# Mutating a minibinder against a VapC family toxin

A glutamate stood out on a loop of the target, beside a patch of leucines and valines, where it met both a tyrosine and a lysine of an 86-residue helical minibinder. The target was a VapC family toxin from a type II toxin-antitoxin system of Micrococcaceae. All structures and binding effects here were predicted by a model, and experiments might show otherwise.

Target sequence: MIIYVDTSAALKLVVEETESTAVAEYLSTAAHEANHLVASMLLHTELHCAGKRRDLPAQLINTVLAGINLVDLARSDLLYAPAMPGKLHSADAIHLATAIRLQTDVLVAYDVELVTAATDARLKALSPGGPR

Starting binder: NAEEERRRRRALYILIAAYVFVKQKENNPEKVIEYLEKKIELFRREGNEEMAEELEELKRKVEEEGEEAMDEVLEKLMELIEEVSQ

Folding the sequences together gives this model.
Amino acid sequence: MIIYVDTSAALKLVVEETESTAVAEYLSTAAHEANHLVASMLLHTELHCAGKRRDLPAQLINTVLAGINLVDLARSDLLYAPAMPGKLHSADAIHLATAIRLQTDVLVAYDVELVTAATDARLKALSPGGPR
Amino acid sequence: NAEEERRRRRALYILIAAYVFVKQKENNPEKVIEYLEKKIELFRREGNEEMAEELEELKRKVEEEGEEAMDEVLEKLMELIEEVSQ
């Protein structure tokens, strides 16, 4: 199974929130059941920038990213992002376009608009420990 | 060994989140103690007694020294993160 990790999910591994235990458990379990955790290099930028804003050592961010297979963004991701369903912010639209190009089986995300857009695009979305 | 790698990854995530929480709540020892109690229970539920004991020591340090303990707690959490990731 190919699991696309959105920045909102990865950030919960760093910043403690209600769902943090559930997403950590889900991703730890998935990684050992012949599943692949994937994201694009956009996650690299977003997570490092979020860590920098919080004055966190880059080492913590690198440690989280090391557990995720980061792929390059493709020009097609940027071109298709505006055509995604709903009214997504740019980063979310790019994440969705990339998740679709990678033929991922599940998107792990917490933003309601992104989850809805993924469902409308026929990509299964999951928010461990969160509302459906 | 797949089960040990799963436990290692989960321990790593718990420790990273703990570091960030302590850094954000340095001025609130009571919240840090409460948070550490939750993570100690999480490690014990998984059977990771070694890590639970490490966090118990950190909790005791905060109980004894309050805000003065936080730099040492953060330093120890980083050491644990490095050990588990290696």

That glutamate, E16, faced the binder's helix 2, while helix 1 supplied most of the interface. Each mutant was compared with the baseline, the best design up to that point.

## R6F+E37Q

Binder R6, early in helix 1, lay against target S28, T29 and H32, while E37 in helix 2 had no lasting contact. The calculation strongly favored this pair, and it became the baseline. F6 rested on S28 and H32, and Q37 remained unengaged. An aromatic ring may have suited that surface better than a flexible, charged chain, although neither mutation was tested alone.

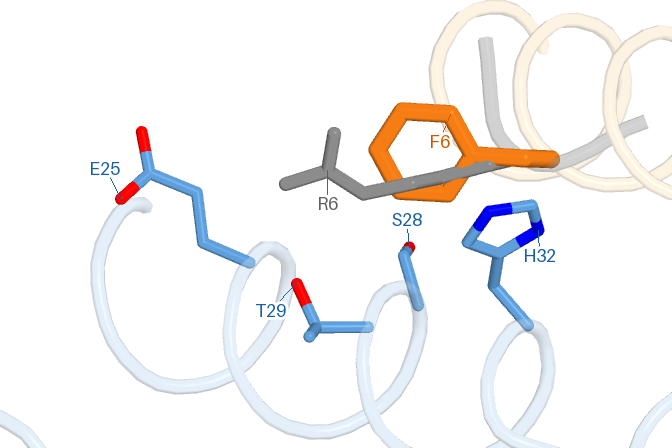
R6F, with the old side chain in gray, the new one in orange, and target E25, S28, T29 and H32 in blue. The close-ups each come from a single predicted structure, whose polar contacts are dashed; the text follows the consensus of the predictions, so the two can differ.

## R9V+V20E

In helix 1, binder R9 touched target S28, A31 and G67 and hydrogen-bonded to the G67 backbone. Binder V20 sat against target V14, V15 and L56. Together, these mutations were expected to reduce affinity sharply. Neither new residue held a contact, plausibly because valine was too short and glutamate unsuited to a hydrophobic patch.

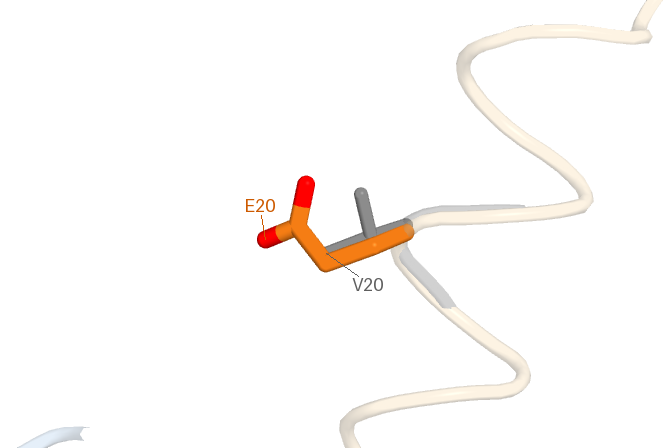
V20E, with the old binder overlaid on the new pose and no target residue near enough to draw.

## A17I

Binder A17 in helix 1 only grazed target L13, V14 and E16. Isoleucine was strongly disfavored by the calculation, even though it packed against those same residues. The contacts did not explain this, though crowding was a possibility.

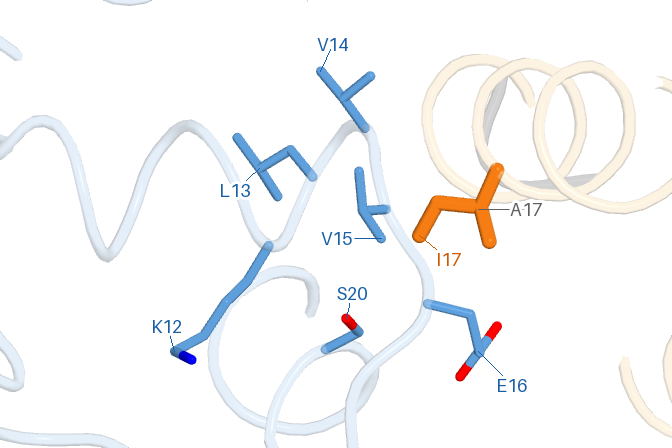
A17I beside target L13, V14, V15 and E16.

## A2Q+Y13F

The backbone of binder A2 hydrogen-bonded to target H32, and Y13, further along helix 1, leaned on target L13 and A24. A large reduction in affinity was predicted. Those contacts survived and Q2 added packing on H32, but binder R9 lost its bond to target G67. That loss may have mattered, though it could not be assigned to either mutation.

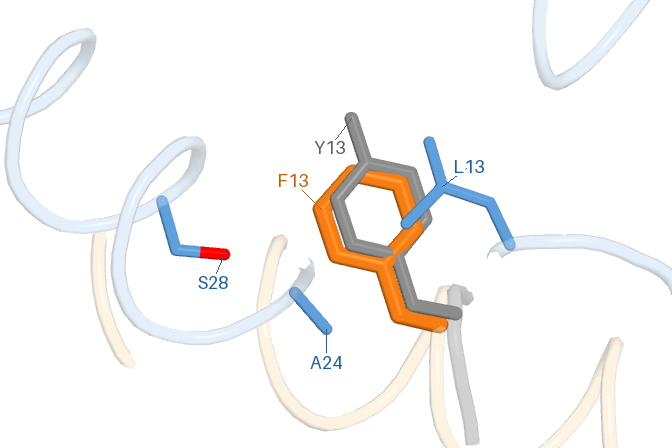
Y13F with target L13, A24 and S28.

## R9I+E82Q

This mutant replaced binder R9, the partner of target G67, and E82 in helix 4, which brushed target Q59. The calculation disfavored it heavily. Q82 gained a hydrogen bond to Q59, while I9 reached only target S28. The gains apparently could not make up for the arginine.

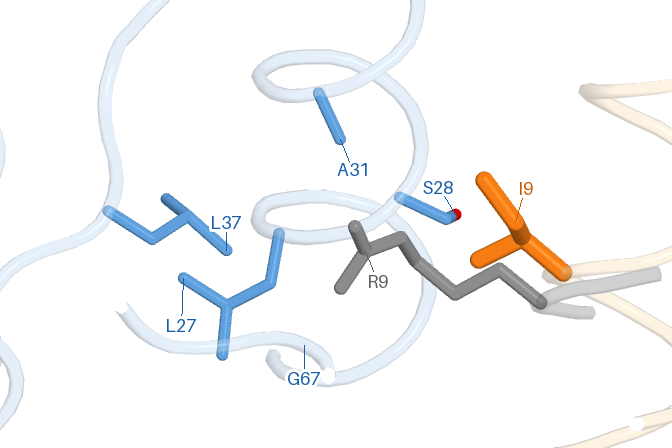
R9I near target S28, A31 and G67.

## Y19H

Binder Y19 in helix 1 covered target P57 and L60. Histidine was expected to reduce affinity greatly. It touched the same residues, but binder K23 lost contact with target D55. The smaller, more polar ring probably made a poorer cover for this nonpolar surface.

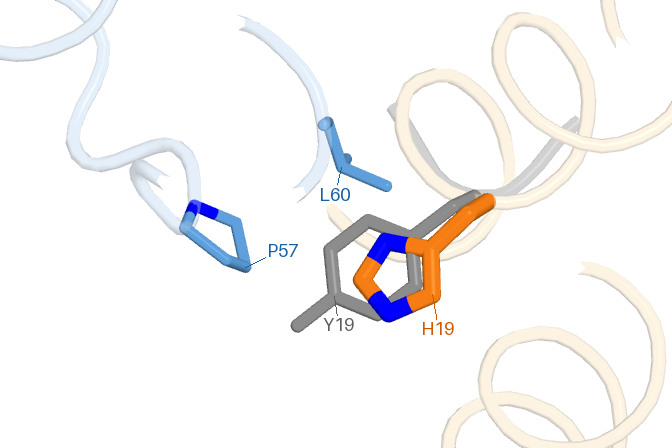
Y19H against target P57 and L60.

## E3V

Near the start of helix 1, binder E3 made only glancing contact with target H32. Valine was disfavored by the calculation. The contact stayed marginal, so the cause may have lain within the binder, since valine is a poor helix former.

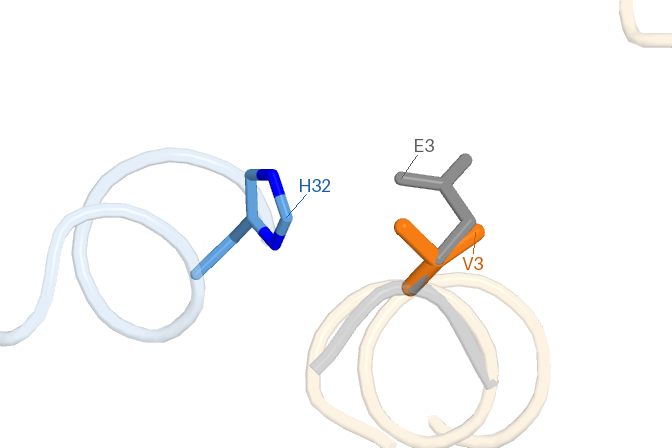
E3V beside target H32.

## V20P

Binder V20 nestled against target V14, V15 and L56. With proline, predicted affinity fell steeply. P20 kept L56 and reached target L60 but left both valines. Proline lacks a backbone amide hydrogen and may also have distorted helix 1.

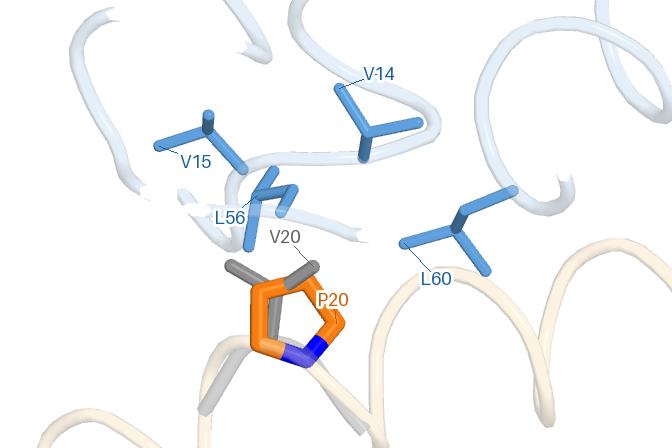
V20P among target V14, V15, L56 and L60.

## A17S

Binder A17, at the fringe of target L13, V14 and E16, became serine. Affinity was expected to stay about the same, and the mutation was not kept. Serine touched just as lightly. Taken with A17I, this suggested that small size mattered more here than polarity.

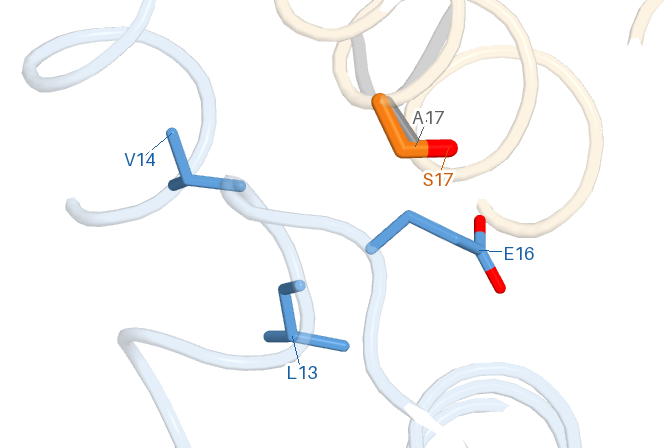
A17S with target L13, V14 and E16.

## R9Y

Here binder R9, which spanned target S28, A31 and G67, was changed on its own. The calculation strongly disfavored tyrosine. The ring merely skimmed those residues, and the hydrogen bond disappeared. Bulk seemed no substitute for arginine's flexible reach and hydrogen-donating tip.

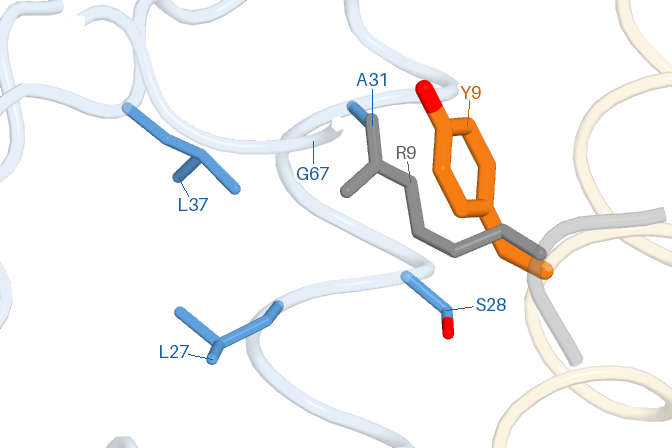
R9Y near target S28, A31 and G67.

## Y19L

Leucine replaced binder Y19 over target P57 and L60. This was expected to reduce affinity substantially. The complex could not be modelled reliably, leaving no contacts to interpret, but hydrophobicity alone appeared insufficient here.

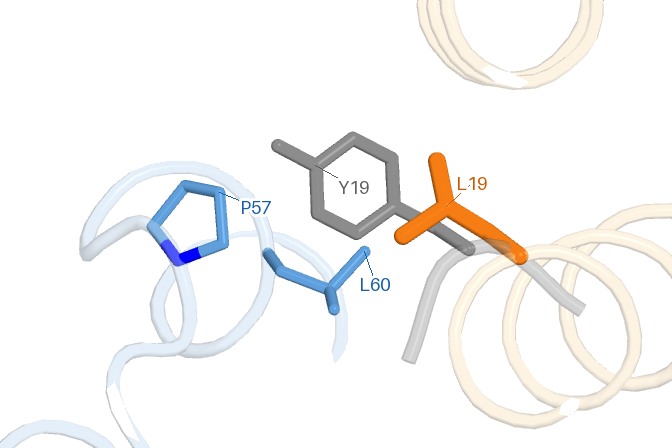
Y19L with target P57 and L60.

## Y35E+K39A

From helix 2, binder Y35 hydrogen-bonded to target E16, and binder K39 formed a salt bridge with it. The double mutant was heavily disfavored by the calculation. Both bonds vanished, and E35 sat near target E17, where like charges probably repelled. Binder F21 and K25 picked up contacts with this acidic stretch, apparently without compensating.

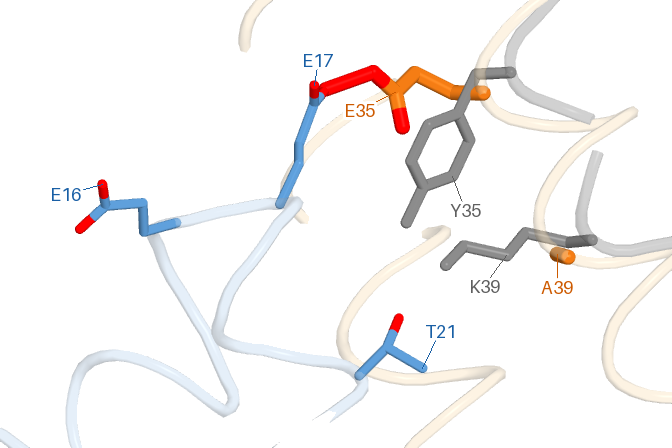
Y35E+K39A facing target E16, E17 and T21.

## Y13L

Binder Y13 lay on target L13 and A24. Leucine in its place was expected to reduce affinity. It kept both partners, but other contacts shifted, with binder I16 trading target V14 for V64. Tyrosine's larger side chain may have seated the helix better.

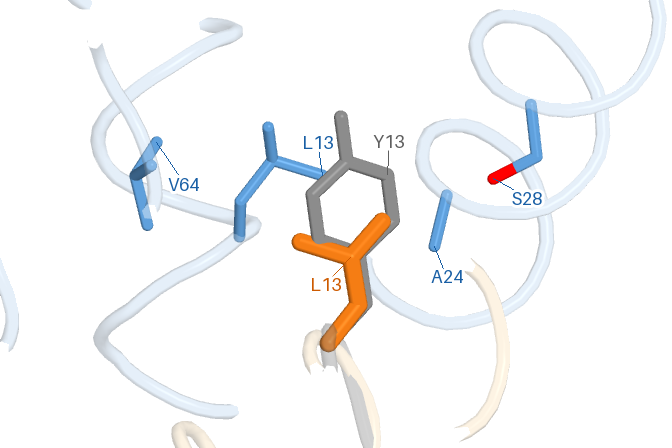
Y13L among target L13, A24, S28 and V64.

## Y19H+V20A

Binder Y19 touched target P57 and L60, and its neighbor V20 touched target V14, V15 and L56. The calculation disfavored this mutant by a wide margin. H19 retained its partners, while A20 scarcely reached the patch. Because Y19H alone had fared badly, alanine's share was unclear.

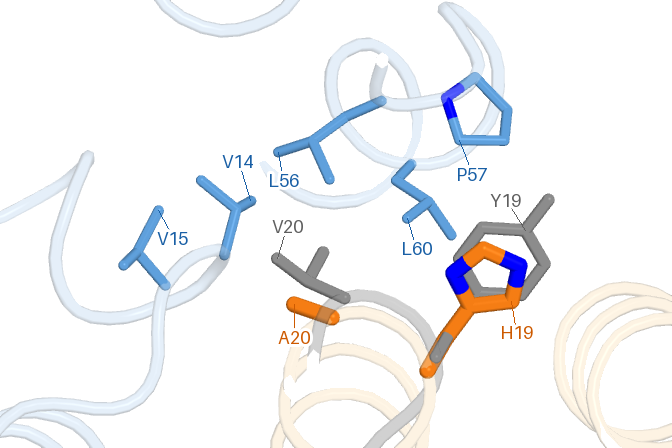
Y19H+V20A with target V14, V15, L56, P57 and L60.

## R10M

Binder R10 in helix 1 formed a salt bridge with target E25 and touched target S28. Methionine was expected to enhance affinity, and this mutant became the baseline. M10 lay across target A24, E25 and S28, and binder L42 gained contact with target T21. Exposed salt bridges often contribute little in water, so nonpolar packing may have been worth more.

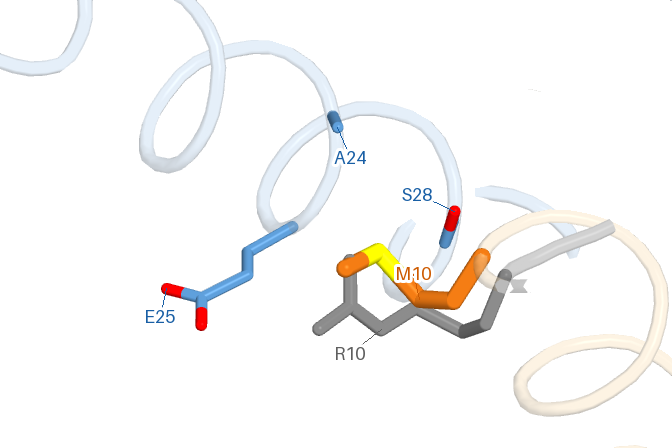
R10M against target A24, E25 and S28.

## I16V+Q24E

In helix 1, binder I16 contacted target V14, L60 and T63, while Q24 had no regular partner. The calculation showed no clear preference, so the baseline stood. V16 lost V14, and E24 formed a salt bridge with target R54. The effects may have cancelled, or both may have been small.

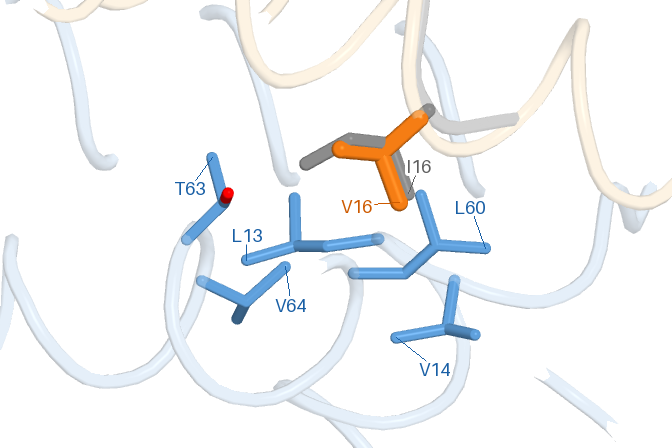
I16V among target V14, L60, T63 and V64.

## R9L+F21M

Binder R9 still bonded to the backbone of target G67, and F21 in helix 1 lightly touched target E16. Mutating both was expected to reduce affinity severely. L9 retained only target S28, and M21 held no contact. As in the other R9 mutants, lost reach and hydrogen bonding were the likely cause, though F21M could have contributed.

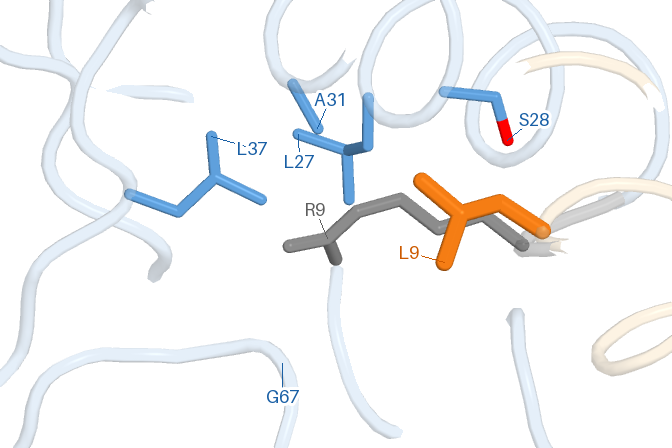
R9L near target S28, A31 and G67.

## E3A

In this baseline, binder E3 had no persistent target contact. Alanine was neither favored nor disfavored by the calculation and was not adopted. It just grazed target H32. Since alanine suits helices, the earlier valine penalty more likely reflected branching than lost charge.

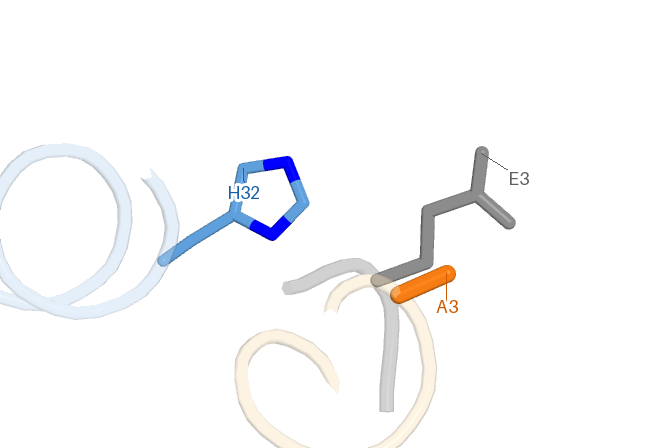
E3A beside target H32.

## The design with R6F+R10M+E37Q

The best design overall carried R6F+R10M+E37Q. The calculation strongly favored it over the start and modelled its interface with confidence.

Final binder: NAEEEFRRRMALYILIAAYVFVKQKENNPEKVIEYLQKKIELFRREGNEEMAEELEELKRKVEEEGEEAMDEVLEKLMELIEEVSQ

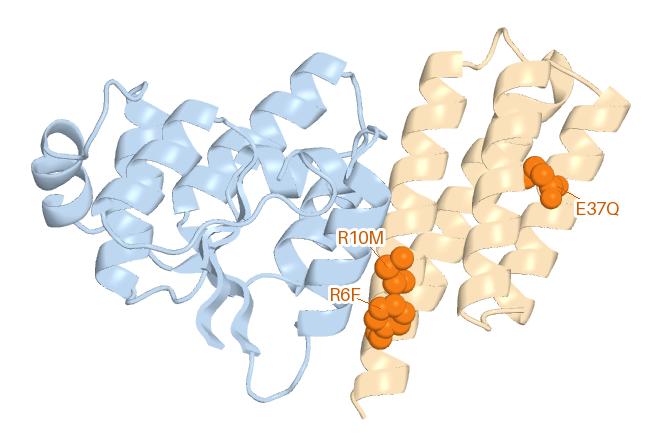
The final complex, with the target in pale blue, the binder in pale orange and the side chains of R6F+R10M+E37Q as orange spheres.

## What this target wanted

The predictions favored a largely nonpolar face on binder helix 1. F6, M10 and Y13 laid large side chains along the target helix bearing A24 and S28. Binder L12, I16, Y19 and V20 covered the patch around target V14, L56, P57, L60 and T63, joined by M78 from helix 4. Tyrosine was preferred to the alternatives tried at binder positions 13 and 19, and position 17 suited a small residue.

The favored designs also kept specific polar partners: binder R9 for the target's G67 backbone, and binder Y35 and K39 for target E16. In the binder, the predictions argued against replacing R9, adding bulk at 17, putting valine at 3 or proline at 20, and, on the evidence of double mutants, aiming acidic side chains at the hydrophobic patch or at target E16 and E17.